# Side-chain changes in a nanobody designed against a putative PBP/GOBP family protein

The target is a putative PBP/GOBP family protein from Cimicomorpha, possibly a single domain of it.

Target sequence: MAHFKKVICTLTVLFLALVSGYKEELRATMKSCKNGQDVTDAEIEEFMKPLIPKTDEEKCLMACVFKAFNVIDNGHYDPKIALAVASDLMKNEPEKLQKIKNIIDHCGDDVPRKMDNECELASEIMQCVVKYEREVGIA

Starting nanobody, numbered sequentially like the target rather than by an antibody scheme: EVQLVESGGGLVQAGGSLRLSCAASGSIPSNNIMGWYRQAPGKQRVVVASILTNGNSSYSNSVKGRFTISRDNAKNTVYLQMNSLKPEDTAVYYCWLMLTLVTRYWGQGTQVTVSS

All structures and outcomes below are computed predictions, and none is a laboratory measurement.

## 1. Leu101Pro

Leu101Pro, in CDR3, underperforms the starting design, which serves as the reference, in silico. Leucine lies against target Tyr22 and Phe69, whereas proline keeps Phe69 and trades Tyr22 for Val85. Binder Val102 also leaves Tyr22. In CDR2, Ser50 loses its hydrogen bond to the target's Ala28 backbone, while Asn56 gains one to the Ser32 backbone. Poorer coverage of the Tyr22 ring is a plausible cost.

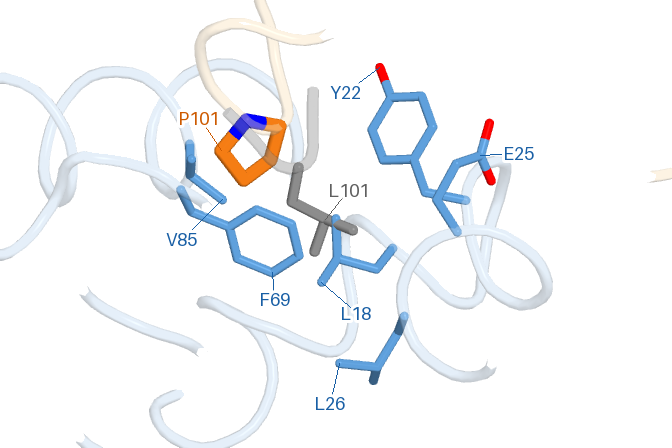
Leu101Pro near target Tyr22, Phe69 and Val85, with the old side chain in gray, the new one in orange and target residues in blue. Throughout, dashed lines are the polar contacts of just the one model drawn; the text goes by what most predictions agree on, which may be fewer bonds.

## 2. Asn31Gln

Asn31Gln, in CDR1, is predicted to be tolerated, with no clear gain, and is not retained. Asparagine hydrogen-bonds to Asp73 in a target loop and, through its backbone, to target Asn70. The longer glutamine keeps only the backbone bond, which suggests that the link to Asp73 contributes little.

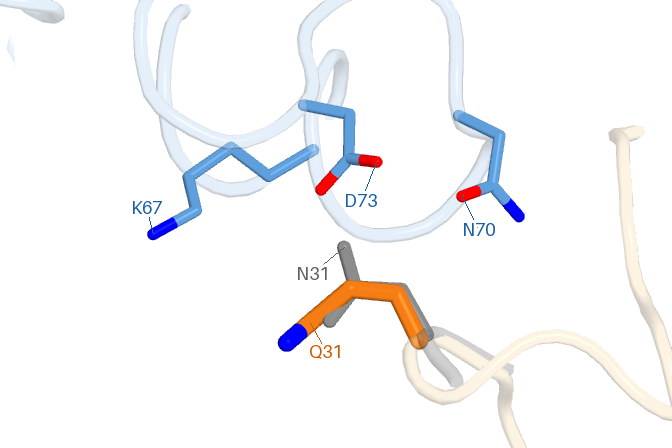
Asn31Gln beside target Lys67, Asn70 and Asp73.

## 3. Leu101Ile + Val102Ile

Predicted affinity decreases sharply with Leu101Ile + Val102Ile in CDR3. Ile101 keeps target Tyr22 and Phe69 and adds Val85. Ile102 keeps valine's contacts with Tyr22, Val85 and Asp88 but loses Leu89. These modest differences do not explain so large a drop, and neither change can be blamed individually.

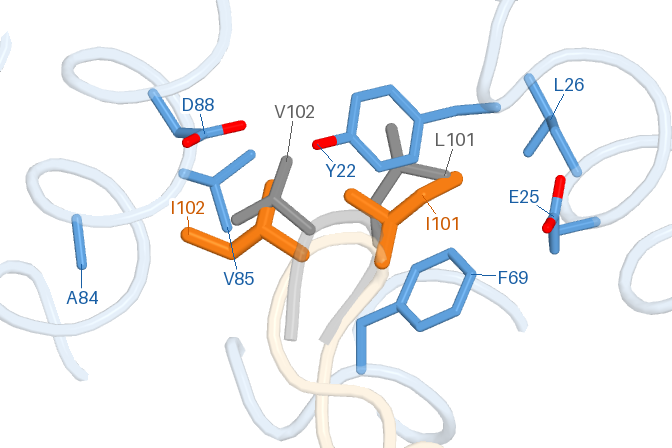
Leu101Ile + Val102Ile among target Tyr22, Phe69, Val85 and Asp88.

## 4. Thr100Gly

Thr100Gly is predicted to be severely damaging. In the reference, this CDR3 threonine only grazes target Phe69, Ile81 and Val85, yet the mutant cannot be placed reliably on the target. Glycine allows far more backbone freedom than a β-branched residue, so threonine may matter chiefly by holding the loop in shape.

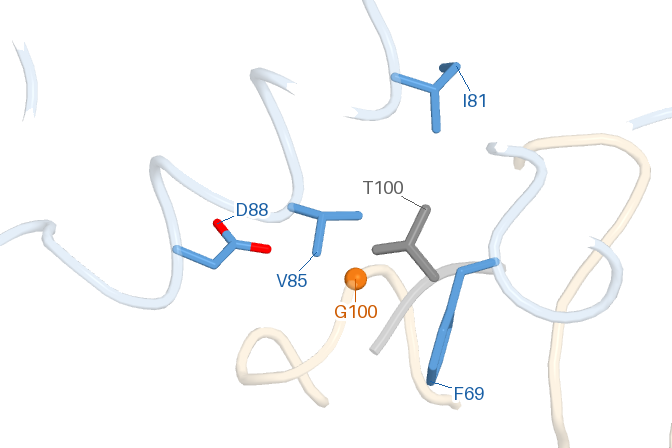
Thr100Gly near target Phe69, Ile81, Val85 and Asp88.

## 5. Tyr59Trp

With Tyr59Trp, in CDR2, predicted affinity is essentially unchanged, and the reference stands. Both residues hydrogen-bond to target Lys31 through their backbone, so the identity of the ring probably matters little. A new backbone-to-backbone bond between binder Ser57 and target Gly36 brings no evident benefit.

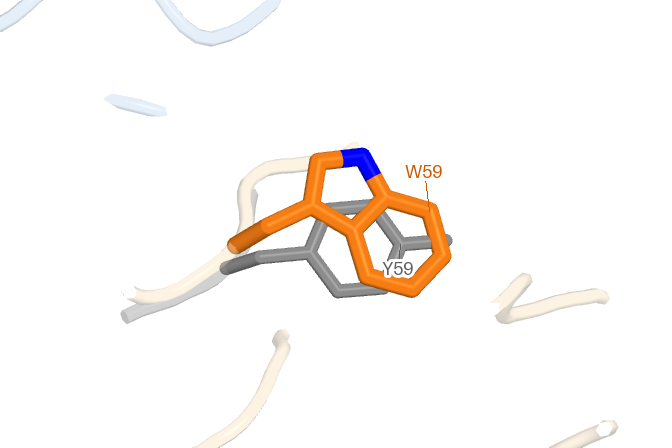
Tyr59Trp, with no target residue close enough to be drawn.

## 6. Leu52Ala

Leu52Ala is predicted to impair binding greatly. The CDR2 leucine rests against Ser32 and Cys33 on a target helix, and with alanine the binding mode becomes uncertain. A methyl group probably cannot fill the space that leucine occupies, leaving this part of the helix poorly covered.

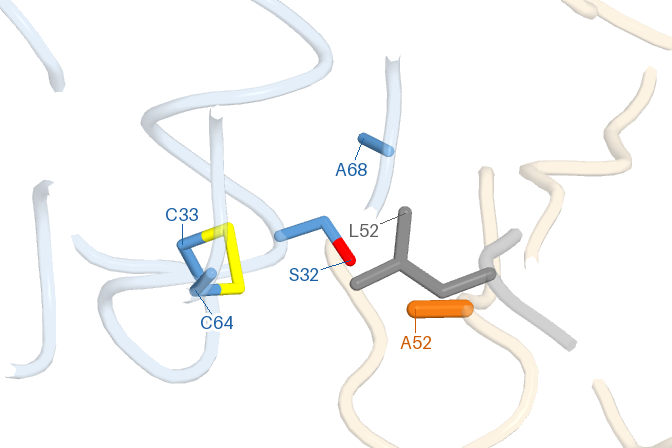
Leu52Ala beside target Ser32, Cys33, Cys64 and Ala68.

## 7. Ser50Asp + Leu99Pro

Ser50Asp + Leu99Pro underperforms the reference by a wide margin in silico. Ser50, in CDR2, hydrogen-bonds to target Ser32 and the Ala28 backbone, while the backbone of Leu99, in CDR3, bonds to target Asn70. No dependable complex emerges for the mutant. Aspartate would bring a charge into a close polar contact, and proline removes a backbone NH and restricts the loop. Either could be responsible.

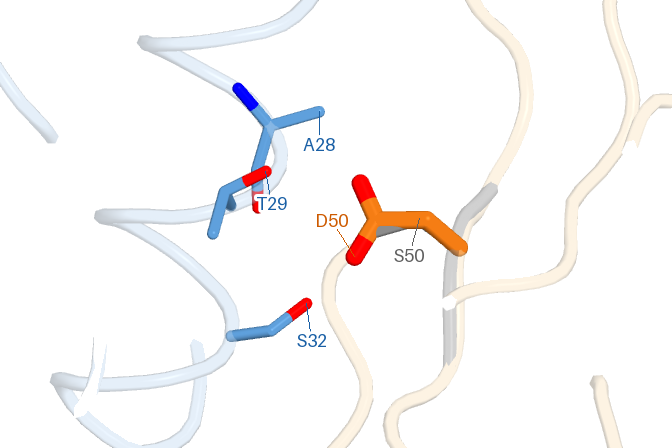
Ser50Asp, laid onto the earlier design's pose, near target Ala28, Thr29 and Ser32.

## 8. Leu101Phe

Predicted affinity falls steeply with Leu101Phe. The leucine's contacts with target Tyr22 and Phe69 give way to an ill-defined interface. Phenylalanine is also hydrophobic, but its flat, rigid ring may fit poorly against these aromatic neighbors. Together with the proline mutant, this suggests that the site selects for shape as well as nonpolar character.

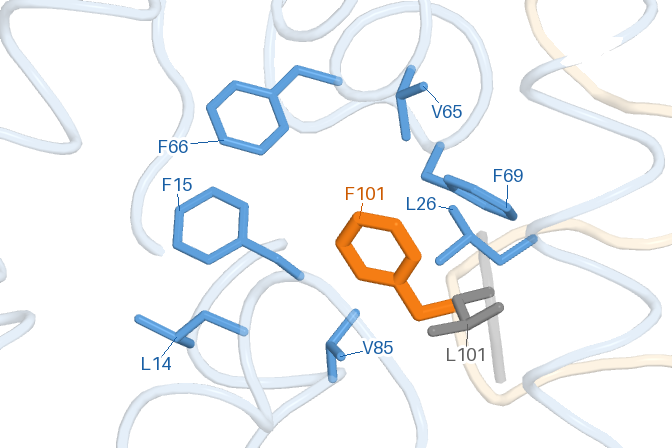
Leu101Phe near target Leu26, Phe66, Phe69 and Val85.

## 9. Leu101Lys

Leu101Lys is predicted to be highly damaging. The mutant has no trustworthy placement, so its contacts cannot be compared with those of leucine. Lysine would carry a positive charge into the largely nonpolar surroundings of target Tyr22 and Phe69, probably paying to shed its water while lacking leucine's branched shape.

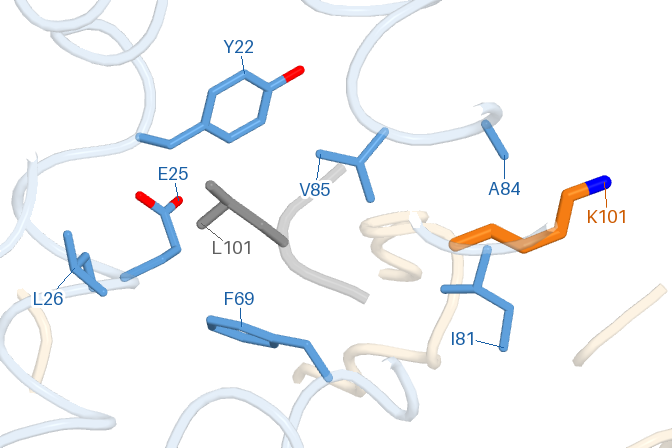
Leu101Lys, laid onto the earlier design's pose, among target Tyr22, Leu26, Phe69 and Val85.

## 10. Asn31Ile + Leu101Val

Asn31Ile + Leu101Val is predicted to impair binding severely, and the position of the nanobody is left in doubt. Ile31 cannot reproduce asparagine's side-chain hydrogen bond to target Asp73, and Val101 has less reach than leucine toward target Tyr22 and Phe69. The glutamine mutant loses the Asp73 bond without apparent cost, which casts suspicion on position 101, but the two changes are not separated here.

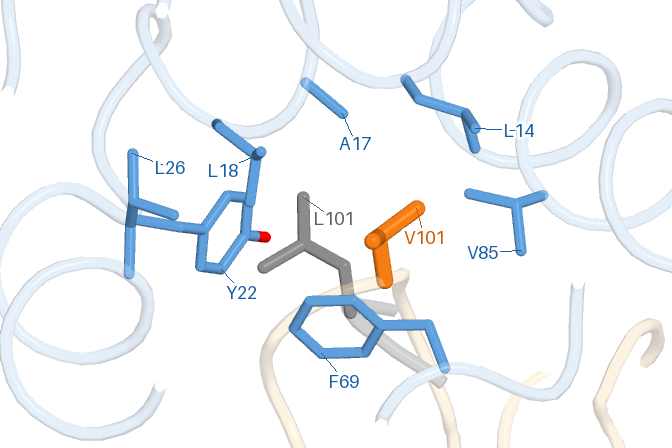
Leu101Val near target Tyr22, Leu26, Phe69 and Val85.

## 11. Pro29Gly + Leu52Tyr

In silico, Pro29Gly + Leu52Tyr strongly underperforms the reference. Pro29, in CDR1, has no persistent target contact, whereas Leu52 covers target Ser32 and Cys33. The mutant's interface is too uncertain to interpret. Tyrosine may be too bulky for the leucine site, although added flexibility from glycine could also contribute.

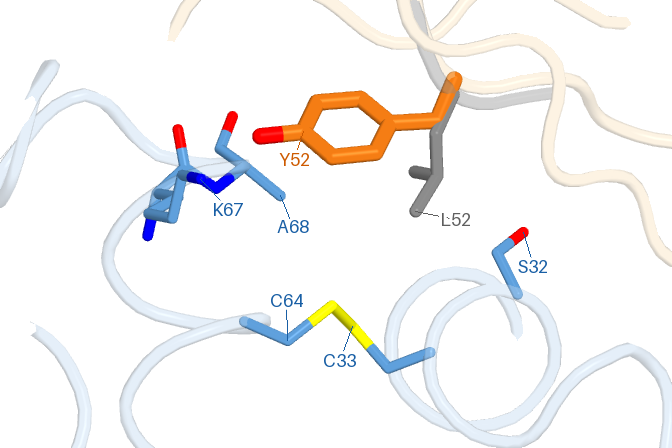
Leu52Tyr beside target Ser32, Cys33, Lys67 and Ala68.

## 12. Pro29Val

Pro29Val is predicted to be tolerated but about neutral, and is not carried forward. Valine brushes target Asn70, where proline makes no lasting contact. Binder Asn31 exchanges its hydrogen bond to target Asp73 for bonds to Asn70 and the Lys67 backbone. This edge of the interface appears able to rearrange at little cost.

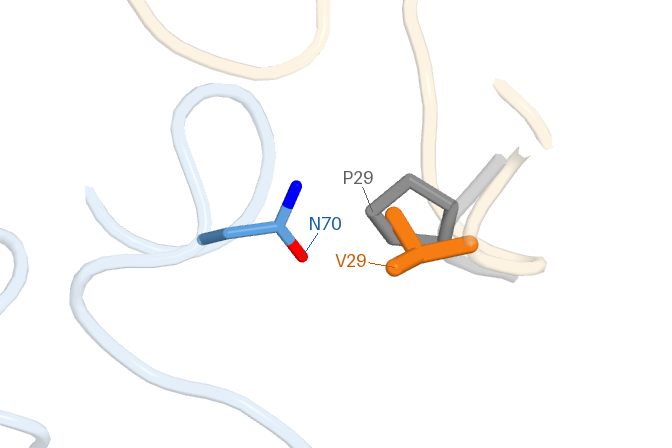
Pro29Val next to target Asn70.

## 13. Leu99Thr + Val102Thr

Leu99Thr + Val102Thr, in CDR3, is predicted to improve binding, and this mutant becomes the reference. Thr99 preserves the backbone hydrogen bond to target Asn70. Thr102 stays against target Tyr22, Asp88 and Leu89, gives up Val85 and gains a hydrogen bond to Asp88. Threonine resembles valine in shape but offers a hydroxyl, which suits a site where a carboxylate borders nonpolar residues. That bond is a plausible source of the gain, although neither change is tested alone.

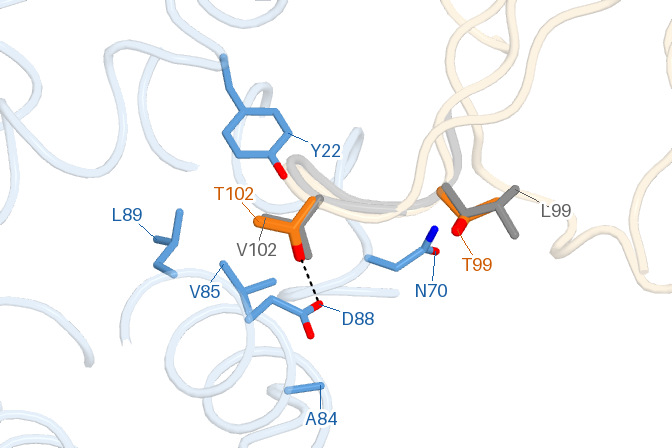
Leu99Thr + Val102Thr near target Tyr22, Asn70, Asp88 and Leu89.

## 14. Leu52Thr

Leu52Thr is predicted to be very damaging relative to the new reference. Leucine's fit against target Ser32 and Cys33 is replaced by an unresolved binding mode. Threonine is shorter, more polar and branched nearer the backbone, so, like alanine, it probably fails to fill the site.

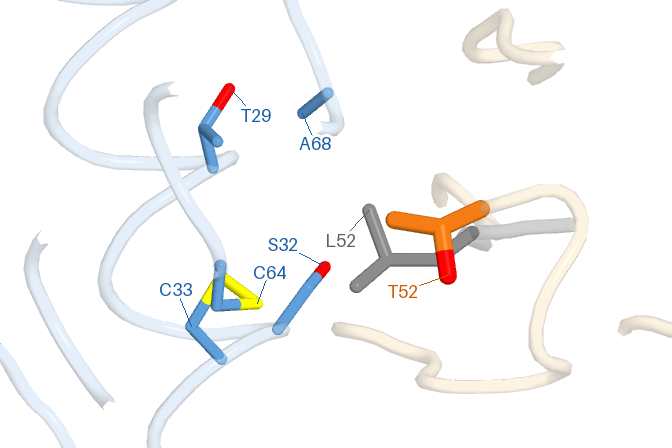
Leu52Thr beside target Thr29, Ser32, Cys33 and Ala68.

## 15. Ile33Leu

Ile33Leu, in CDR1, performs on a par with the reference in silico and is not adopted. Isoleucine touches target Thr29 and Phe69, while leucine touches Thr29 and Ala28. Binder Asn31, Thr100 and Leu101 gain contacts with target Lys67, Val85 and Leu26, respectively. Meanwhile, framework Tyr37 loses its packing and hydrogen bond with target Glu25, and Ser50 loses its bond to the Ala28 backbone. The gains and losses may roughly cancel.

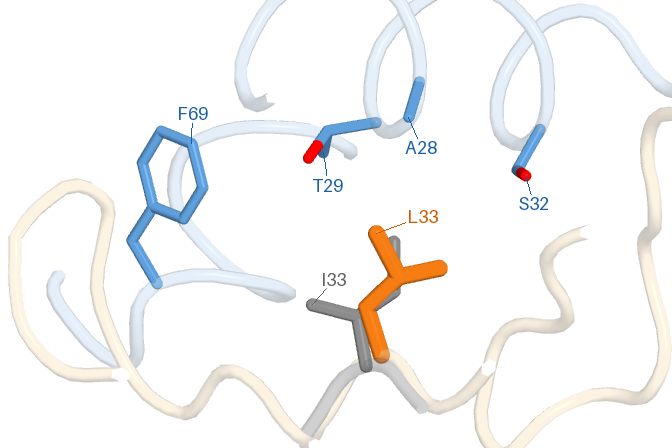
Ile33Leu near target Ala28, Thr29, Ser32 and Phe69.

## 16. Ser58Ala

Predicted affinity increases with Ser58Ala, in CDR2, and the change joins the reference. Alanine keeps serine's packing against target Lys31 and Ser32 but gives up its hydrogen bonds to Ser32 and the Ala28 backbone. Binder Asn31 also gains contact with target Lys67. Binder Ser50 already bonds to the same partners as Ser58, so the second hydroxyl may be redundant and costly to desolvate. Removing hydrogen bonds does not necessarily weaken a modelled interface.

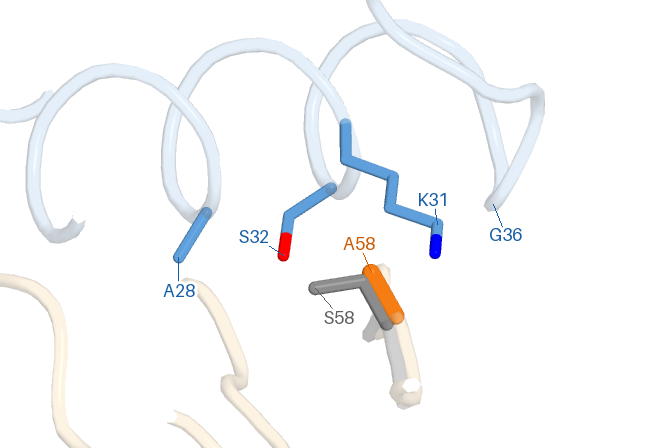
Ser58Ala beside target Ala28, Lys31, Ser32 and Gly36.

## 17. Met98Gln

Met98Gln, in CDR3, is predicted to be advantageous and is added to the reference. Glutamine lies against target Glu25 and Phe69, just as methionine does, so the contacts do not explain the gain. An amide of similar length may be more compatible with the neighboring carboxylate, but no new hydrogen bond is seen.

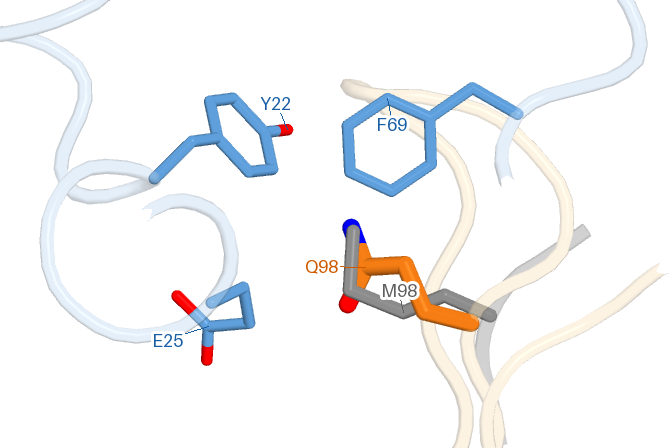
Met98Gln near target Tyr22, Glu25 and Phe69.

## 18. Leu52Ser

Leu52Ser heavily underperforms the reference in silico and is discarded. Leucine covers target Ser32 and Cys33, whereas the serine mutant yields no convincing complex. Alanine, threonine and serine all reduce the nonpolar bulk at this position, and their shared outcome suggests that a leucine-sized hydrophobic group is needed.

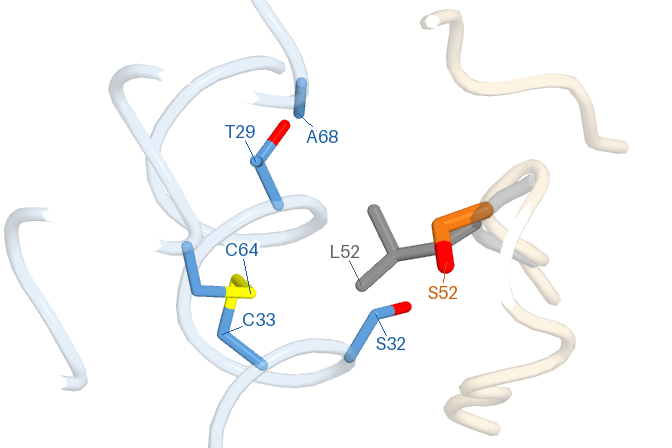
Leu52Ser, laid onto the earlier design's pose, near target Thr29, Ser32, Cys33 and Ala68.

## Final design and target preferences

The best design carries Ser58Ala + Met98Gln + Leu99Thr + Val102Thr. It outperforms the starting nanobody by a large margin in silico, and its interface is predicted with confidence.

Final sequence: EVQLVESGGGLVQAGGSLRLSCAASGSIPSNNIMGWYRQAPGKQRVVVASILTNGNSAYSNSVKGRFTISRDNAKNTVYLQMNSLKPEDTAVYYCWLQTTLTTRYWGQGTQVTVSS

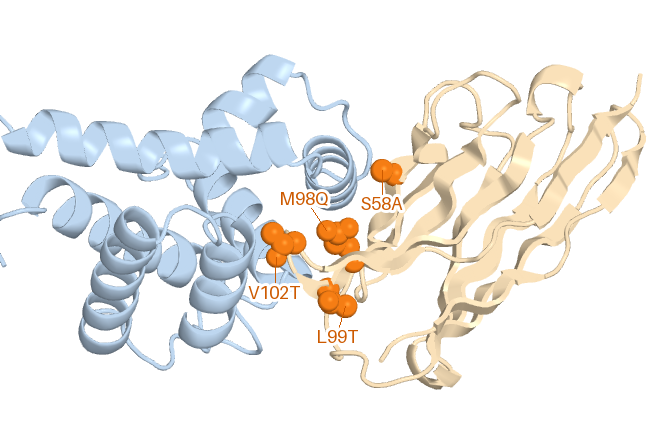
The final complex, with the target in pale blue, the binder in pale orange and the side chains that differ from the start as orange spheres.

The predictions favor a binder with two closely fitted hydrophobic anchors. Leu52 covers target Ser32 and Cys33, and Leu101 meets target Tyr22, Phe69 and Val85. Every mutant that replaces either leucine fares worse, although some also carry a second change. Thr100 is favored over glycine, possibly because it steadies CDR3.

Around these anchors, the predictions favor polar side chains near the target's acidic residues. Thr102 hydrogen-bonds to Asp88 while touching Tyr22 and Leu89, and is supported as a pair with Thr99. Gln98 is preferred to methionine beside Glu25 and Phe69. Target Glu25 also takes a salt bridge from Arg104 and a hydrogen bond from Tyr37, and contacts Trp96, though none of these binder residues is varied.

Along target Ala28, Lys31 and Ser32, the favored arrangement keeps the hydrogen bonds of Ser50 and places a small nonpolar alanine at position 58. Binder positions 31 and 99 reach target Asn70 through their backbones, as position 59 does Lys31. Positions 29, 31, 33 and 59 each accept a substitution with little predicted effect.

The predictions argue against small or polar residues at position 52, against proline, phenylalanine or lysine at 101, and against glycine at 100. Aspartate at 50 with proline at 99, and isoleucines at both 101 and 102, are disfavored as pairs. For this target, they favor preserving both leucines and the shape of CDR3 while tuning the polarity of nearby side chains.